An arginine projects from a short helix of the bacterial UPF0401 protein YkfF, and an antibody Fv meets it with acidic side chains from both of its variable domains. The structures and binding verdicts that follow are all computed, not measured.

The target sequence is MTQSVLLPPGPFTRRQAQAVTTTYSNITLEDDQGSHFRLVVRDTEGRMVWRAWNFEPDAGEGLNRYIRTSGIRTDTATR

The starting Fv is VH: EVQLVQSGAEVKKPGESLRISCKGSGYNFTRGEIEWVRQMPGKGLEWMGDINTKYLPTNYSPSFQGHVTISADKSISTAYLQWSSLKASDTAMYYCARLYVTSNYYDQYWGQGTLVTVSS VL: DIVMTQTPLSLPVTPGEPASISCKSSQSLFDSKQGKNLVTWYLQKPGQSPQLLIYWATNRASGVPDRFSGSGSGTDFTLKISRVEAEDVGVYYCQNDLSLHPTFGQGTKLEIK

The predicted pose of the binder on its target:
């Protein structure tokens, strides 16, 4: 069983965000303004079910709940 | 002109503490991240960790987690790399680099390096 | 962690001749979200800091001469110098920019014969 790729409980770096968005097809980096950006979790119908900016005090904690329960792994077998 | 100026060379003994610095100028220091890279004598490059200089979260390589502390003081445009207790194996050149990446843009600048020598 | 394997490790060349450096990764470096191969190439000239040459596998950094080019996808990447000049001497590194903790290749030392 593959372990979840998670964020630190608070704010997070771009590399930490990239690790998540690379791993999970339903989590995207959006509204990128360089020093800040947000991660968005969507359901299978494309509806936004959660979001957080990389600077929010509880950003990773909130996102991690959805990563654990709702993250959909990206197929990365070959490119 | 973008510049990253690192603090001068250090000669230390095992067990001593050390903080080296990386001061950015010619750009908005809070835009992007500062990364630290180690190069042991005669060896290649090793990524140590980074810090978002606006909001200050850090990300460490497992090899360096718990051994070094990365921090920044944005009021003086300076990032730091710090050891509480140096080992002889910490003898190396240490570089900082500023990385600014968005979906459509990639920019990077390097400091001149700080040589740290740890010997008994 | 993703292992980056460079070949050759030593590359003696005659000025004016082409040079080619291979970098192979243990896993694909293609990020489908961005549509990019997250590979970065550096040159470290003797006694100097590393300098950025190529980002996202194929993009030349600002100020890098057009004799440098990057190519490849997935796990296989190449840096080419169409006509080597004396100032190109140094160690070339590829870097995995995909993973949480980026990793470098071992380096390729380019020397003038």
């Amino acid at each position: 069983m593959t372990q979840s790729v998670l964020l630190p409980p608070g704010p997070f770096t771009r590399r930490q965000a990239q690790a998540v968005t690379t791993t999970y097809s339903n989590i995207t980096l959006e509204d990128d303004q360089g020093s800040h950006f947000r991660l968005v979790v969507r359901d299978t119908e494309g509806r936004m079910v959660w979001r957080a900016w990389n600077f929010e005090p509880d950003a990773g904690e909130g996102l991690n709940r959805y990563i654990r329960t709702s993250g959909i792994r990206t197929d990365t077998a070959t490119r | 002109e973008v510049q990253l100026v690192q603090s001068g060379a250090e000669v230390k003994k095992p067990g001593e503490s050390l903080r080296i610095s990386c001061k950015g100028s010619g750009y908005n220091f809070t835009r992007g991240e500062i990364e630290w890279v180690r190069q042991m004598p005669g060896k290649g490059l090793e990524w140590m960790g980074d810090i978002n200089t606006k909001y200050l979260p850090t990300n460490y390589s497992p090899s360096f987690q718990g051994h070094v502390t990365i921090s920044a003081d944005k009021s003086i445009s300076t990032a730091y790399l710090q050891w509480s207790s140096l080992k002889a194996s910490d003898t190396a050149m240490y570089y900082c680099a500023r990385l600014y990446v968005t979906s459509n843009y990639y920019d990077q600048y390097w400091g001149q390096g700080t040589l740290v020598t740890v010997s008994s | 962690d993703i292992v980056m394997t460079q070949t050759p490790l030593s590359l003696p060349v005659t000025p004016g001749e082409p040079a080619s450096i291979s970098c192979k990764s243990s896993q694909s470096l293609f990020d489908s979200k961005q549509g990019k191969n997250l590979v970065t190439w550096y040159l470290q000239k003797p006694g100097q800091s590393p300098q950025l040459l190529i980002y996202w596998a194929t993009n030349r950094a600002s100020g890098v001469p057009d004799r440098f080019s990057g190519s490849g996808s997935g796990t296989d990447f190449t840096l080419k110098i169409s006509r080597v000049e004396a100032e190109d001497v140094g160690v070339y590194y590829c870097q995995n920019d995909l993973s949480l903790h980026p990793t470098f290749g071992q380096g390729t030392k380019l020397e003038i014969k």

Numbering runs sequentially along each chain, not by an antibody scheme. The arginine is target R15, which forms salt bridges with heavy-chain E35 and D50 and light-chain D97. The heavy chain also covers the target loops around P11 and H36, while the light chain follows the helix through target Q18 and T22. Each variant is built on, and compared with, the best design so far, called the incumbent.

The predicted verdict on heavy-chain K54E/Y55T with light-chain L38Y is improved binding, and this variant becomes the incumbent. Heavy-chain K54 lies against target S35, whereas the glutamate hydrogen-bonds to target H36. The threonine gives up the tyrosine's contact with that histidine, keeps target F55 and adds target P11. Light-chain Y38 settles against target Q18, which leucine only grazes, although light-chain Q34 loses its hydrogen bond there. Better-matched side chains may explain the gain, but no single substitution can claim it.

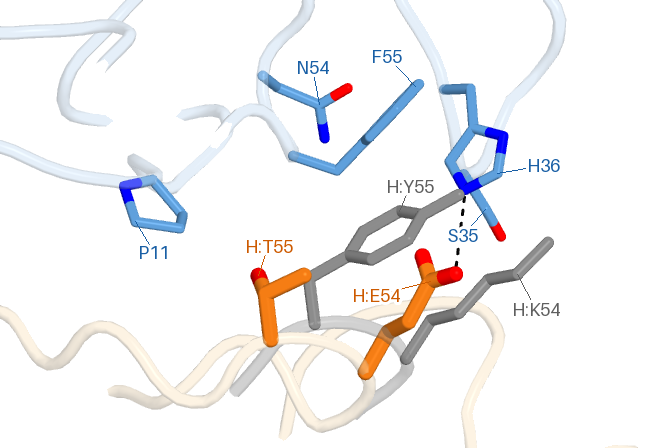
Heavy-chain K54E/Y55T near target P11, S35, H36 and F55, with old side chains gray, new ones orange and target residues blue. These views use one predicted model apiece and draw its polar contacts as dashes; the text counts only contacts that most of the models share.

The heavy-chain G32T variant is predicted to engage the target less strongly than the incumbent. Both residues only brush target S35. Elsewhere, heavy-chain W47 gains contact with target R15 and heavy-chain T102 leaves target G34. A branched residue may disturb a loop shaped around glycine.

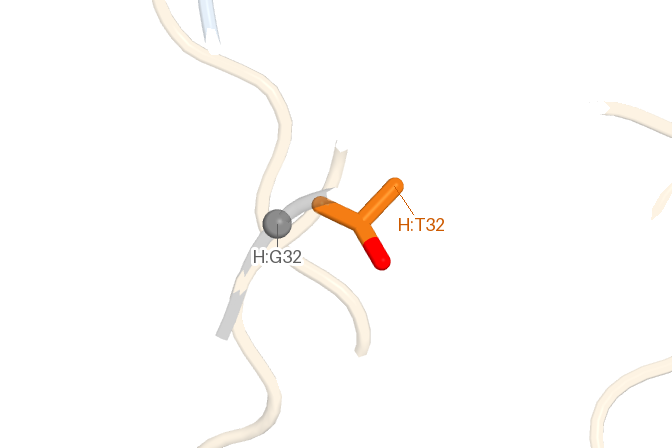
Heavy-chain G32T, with no target residue near enough to be drawn.

When light-chain L98V is applied, binding is expected to weaken sharply. Valine keeps the backbone hydrogen bond to target Q18 and the contact with target T22, but no longer packs against Q18, and light-chain K33 slips from target S25. Leucine's extra reach seems to matter along this helix.

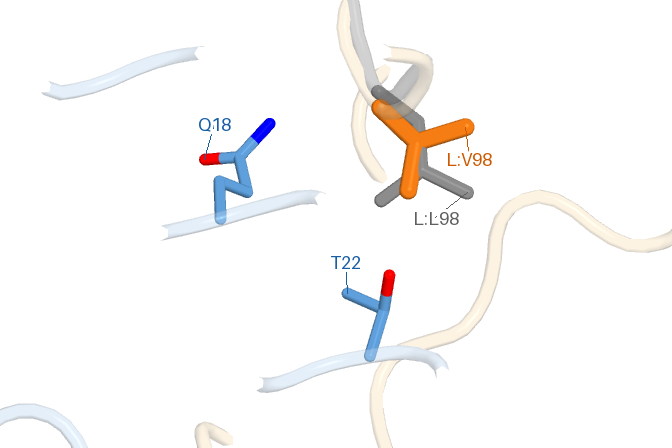
Light-chain L98V beside target Q18 and T22.

In predicted binding, heavy-chain R31E makes the Fv superior to the incumbent, and it is carried forward. The arginine skims target Q33 and S35, the glutamate only S35, so direct contacts do not explain the gain. A negative charge may be more welcome near a site bearing target R14 and R15.

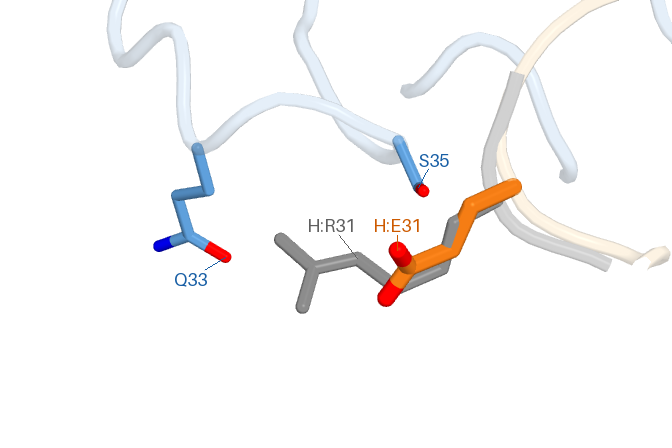
Heavy-chain R31E near target Q33 and S35.

The computed verdict on heavy-chain E33D/T58K with light-chain L100P is reduced binding. Aspartate, a methylene shorter than glutamate, loses the hydrogen bond to the backbone of target R14 and most contact with target T13. Proline keeps target A19 but loses target Q16, while lysine preserves the backbone hydrogen bond to Q16. Either shortened side chain could be responsible.

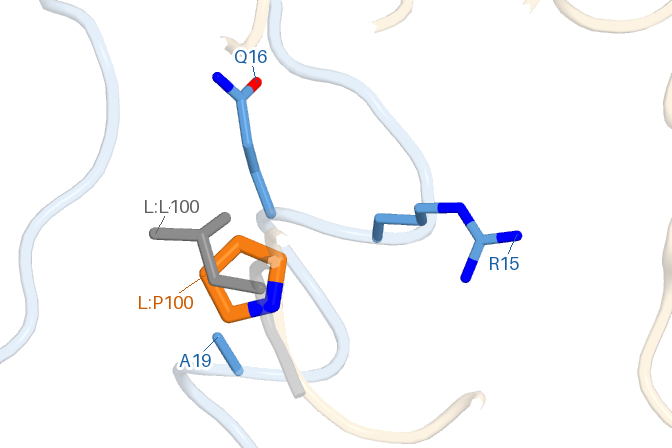
Light-chain L100P beside target R15, Q16 and A19.

The heavy-chain Y105L variant is modelled as engaging the target about as strongly as the incumbent, which stays. Neither side chain makes a steady target contact, consistent with a position outside the interface.

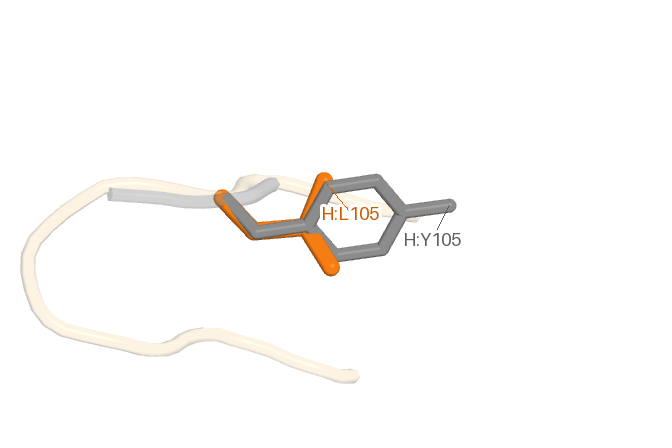
Heavy-chain Y105L, with no target residue within drawing range.

With light-chain L100W/P102Y, predicted binding weakens greatly. Tryptophan abandons the leucine's place against target Q16 and A19 and touches target V5 instead. Tyrosine keeps the proline's contact with target R15 and adds a hydrogen bond to its backbone, but light-chain K33 loses target T28. The aromatic rings may be too bulky so near the helix.

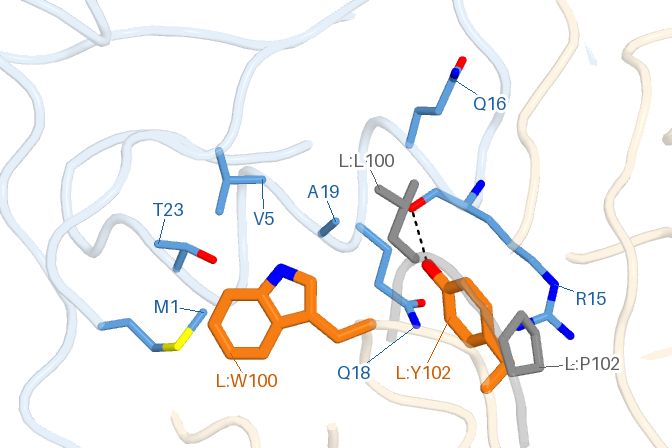
Light-chain L100W/P102Y among target V5, R15, Q16, Q18 and A19.

Heavy-chain N59Q with light-chain L100E presumably makes the Fv far inferior to the incumbent in modelled binding. Both original residues rest against target Q16, and the variant yields no reliable arrangement of the complex. Placing a carboxylate against the methyl group of target A19 could be costly, but this remains conjecture.

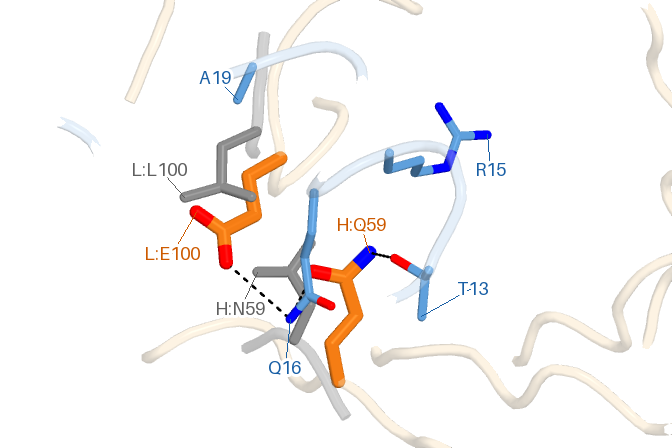
Light-chain L100E and heavy-chain N59Q near target T13, R15, Q16 and A19.

For heavy-chain N52D with light-chain Q34K, the predicted verdict is essentially unchanged binding, and neither is kept. The asparagine grazes target T13, and the aspartate is similarly loose against target F12, T13 and N54. Lysine hydrogen-bonds to the backbone of target L29, where glutamine has no steady partner. An exposed hydrogen bond may gain little over the water it displaces.

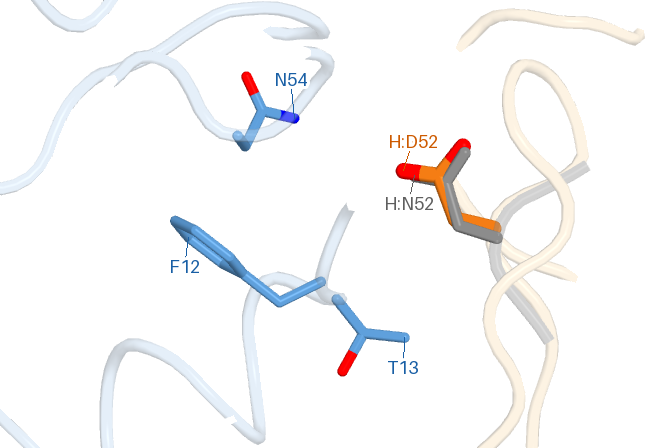
Heavy-chain N52D near target F12, T13 and N54.

The heavy-chain T55I/S103A variant is expected to bind less strongly than the incumbent. Isoleucine extends the threonine's packing to target H36 and N54, and the backbone at heavy-chain T30 and G32 gains hydrogen bonds to target S35. Alanine, however, loses the serine's backbone and side-chain hydrogen bonds to target D32, and heavy-chain T102 leaves target G34. These losses may outweigh the added contacts.

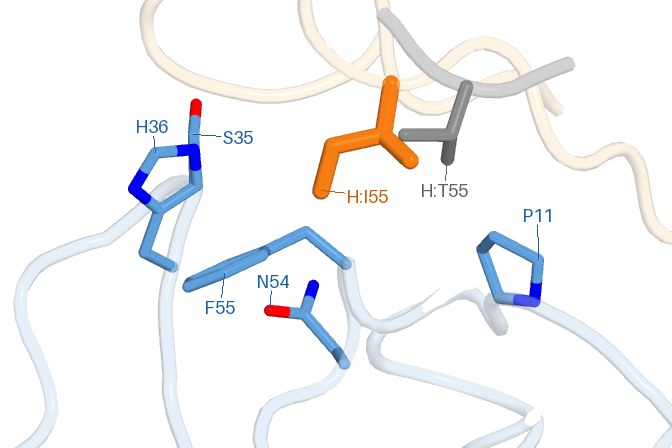
Heavy-chain T55I among target P11, S35, H36, N54 and F55.

When heavy-chain E33V/P57Y is applied, predicted binding falls steeply. No dependable pose emerges, so only the old contacts offer clues. Valine cannot reproduce the glutamate's hydrogen bond to the backbone of target R14, and tyrosine may not fit where proline nestles against target P11, F12 and T13.

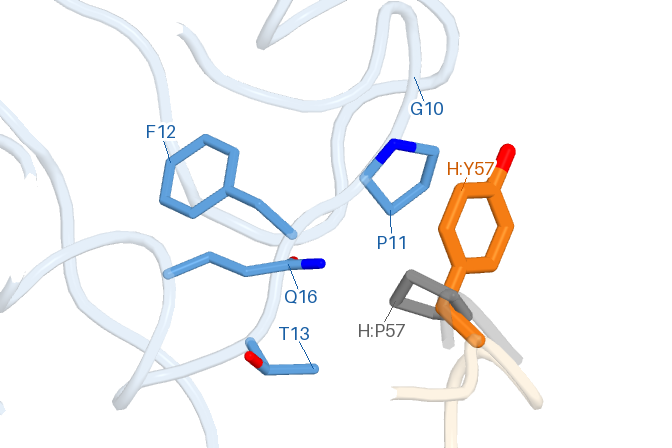
Heavy-chain P57Y beside target P11, F12, T13 and Q16.

In computed binding, light-chain L100W alone leaves the Fv far inferior to the incumbent. Tryptophan touches target A19 but loses target Q16, and light-chain K33 parts from target S25 and T28. This substitution therefore does harm without light-chain P102Y, perhaps because the large ring shifts the light chain on the target.

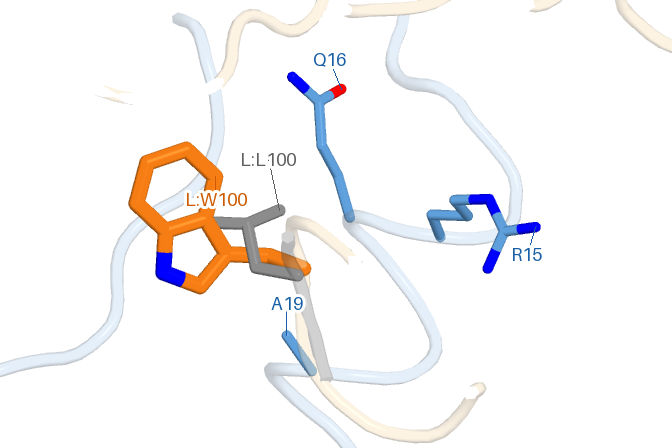
Light-chain L100W beside target R15, Q16 and A19.

The predicted verdict on heavy-chain D50L with light-chain K33W is roughly unchanged binding, and the incumbent stands. The pose, however, is different. Leucine trades the salt bridge with target R15 for contact with target H36 and F55. Tryptophan lacks the lysine's hydrogen bonds to the backbone of target T21, Y24 and I27, and instead lies among target R14, A17, Q18, T21 and L29. A tie in another pose says little about tolerance in the original one.

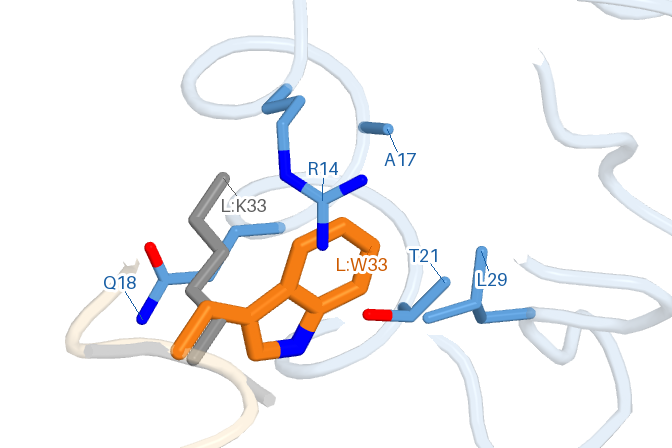
Light-chain K33W among target R14, A17, Q18, T21 and L29, with the old binder laid onto the new pose.

The variant combining heavy-chain E54L/N59I with light-chain Y38F is predicted to engage the target far less strongly than the incumbent. Leucine loses the glutamate's hydrogen bond to target H36. Isoleucine adds target T13 to the asparagine's contact with Q16, and phenylalanine stays against target Q18. Heavy-chain E33 and T58 also lose their hydrogen bonds to target R14 and Q16, suggesting that the added hydrophobic surface poorly replaces the polar network.

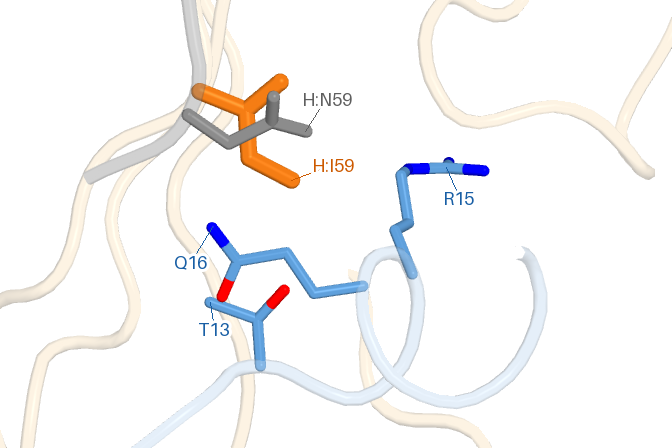
Heavy-chain N59I beside target T13, R15 and Q16.

When heavy-chain D50N/N52A is applied, modelled binding strengthens, and this variant becomes the incumbent. Asparagine gives up the salt bridge and only skims target T13 and R15, while alanine remains as marginal to T13 as its predecessor. The contacts do not explain the gain. With heavy-chain E35 and light-chain D97 already serving the arginine, another carboxylate may cost more to bury than it returns, although neither substitution is tested alone.

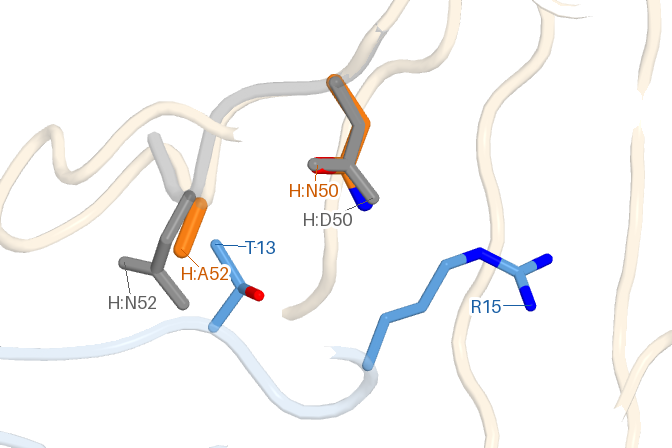
Heavy-chain D50N/N52A near target T13 and R15.

In expected binding, heavy-chain S103Y with light-chain Y38K is on par with the incumbent, and is not adopted. The new tyrosine keeps the backbone hydrogen bond to target D32 and replaces the serine's side-chain bond with packing. Lysine makes the opposite trade at target Q18, from packing to a hydrogen bond. Both positions may accept either kind of contact, or the effects may cancel.

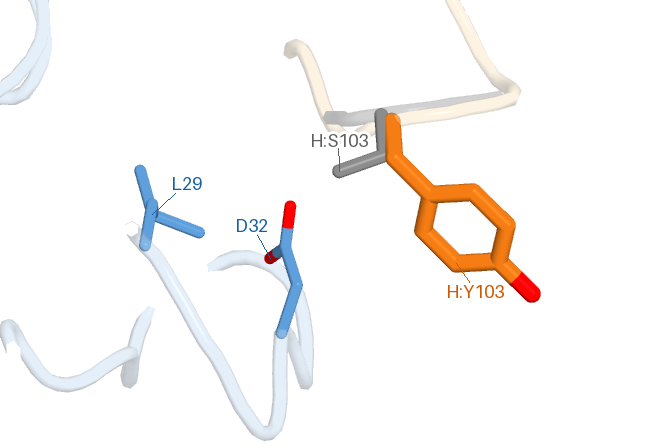
Heavy-chain S103Y near target L29 and D32.

The computed verdict on heavy-chain T58N is greatly reduced binding. Threonine hydrogen-bonds to target Q16 through its backbone, and with asparagine no credible pose is found. Since lysine preserves that bond in an earlier variant, threonine is not uniquely required for it. Asparagine may favor a different backbone shape, but the contacts cannot settle this.

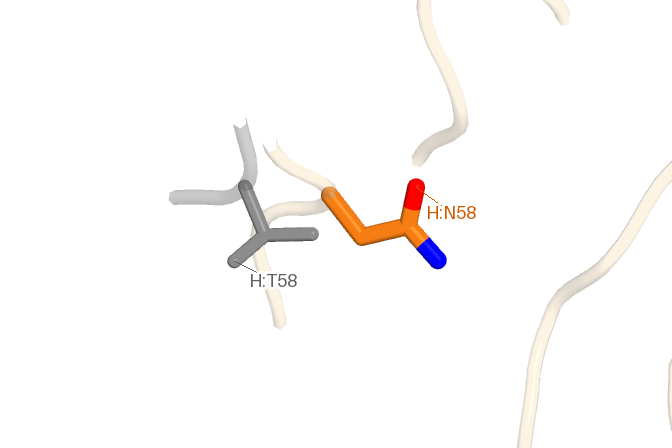
Heavy-chain T58N, with no target residue close enough to appear.

The variant with heavy-chain A52N and light-chain Y38F/P102V is predicted to bind less strongly than the incumbent. The restored asparagine brushes target T13 and N54, phenylalanine stays against target Q18, and valine takes the proline's place against target R15. Such similar contacts leave the decline unexplained.

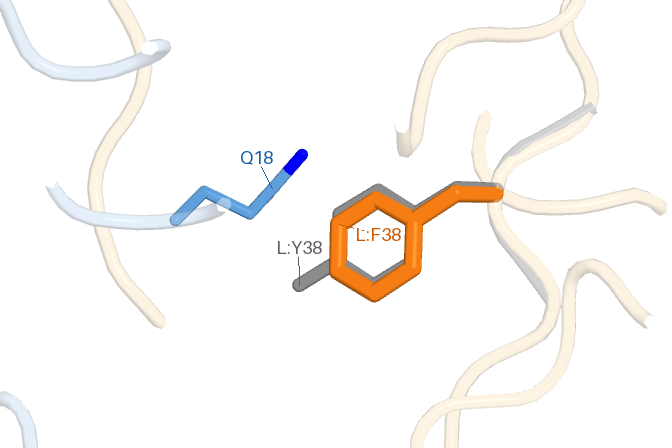
Light-chain Y38F beside target Q18.

The best design overall carries heavy-chain R31E/D50N/N52A/K54E/Y55T and light-chain L38Y. Its interface is modelled with confidence, and its predicted binding is far better than that of the starting Fv.

Its sequence is VH: EVQLVQSGAEVKKPGESLRISCKGSGYNFTEGEIEWVRQMPGKGLEWMGNIATETLPTNYSPSFQGHVTISADKSISTAYLQWSSLKASDTAMYYCARLYVTSNYYDQYWGQGTLVTVSS VL: DIVMTQTPLSLPVTPGEPASISCKSSQSLFDSKQGKNYVTWYLQKPGQSPQLLIYWATNRASGVPDRFSGSGSGTDFTLKISRVEAEDVGVYYCQNDLSLHPTFGQGTKLEIK

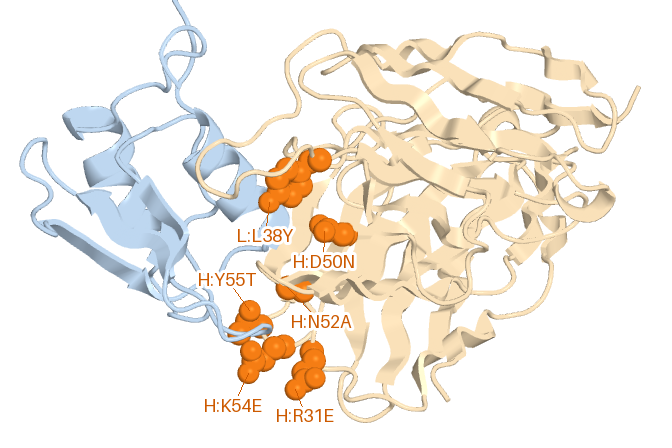
The final complex, with the target pale blue, the binder pale orange and side chains that differ from the start shown as orange spheres.

The predictions favor an Fv that meets target R15 with carboxylates at heavy-chain E35 and light-chain D97, while heavy-chain position 50 can be neutral, at least alongside alanine at 52. Along the target helix they favor leucines at light-chain 98 and 100, where valine and tryptophan respectively are costly. Light-chain Y38 rests against target Q18, and light-chain K33 donates hydrogen bonds to the target backbone just beyond.

On the heavy chain they favor glutamate over arginine at 31, glycine at 32 and threonine at 58. With less certainty, because these positions change only in combination, they favor glutamates at 33 and 54 to reach the target R14 backbone and H36, compact residues at 55 and 57 against target P11, and a residue at 103 that keeps the backbone bond to target D32. The changes to avoid are those that shorten a well-seated side chain, crowd the helix or trade polar anchors for hydrophobic surface, even when they add new contacts.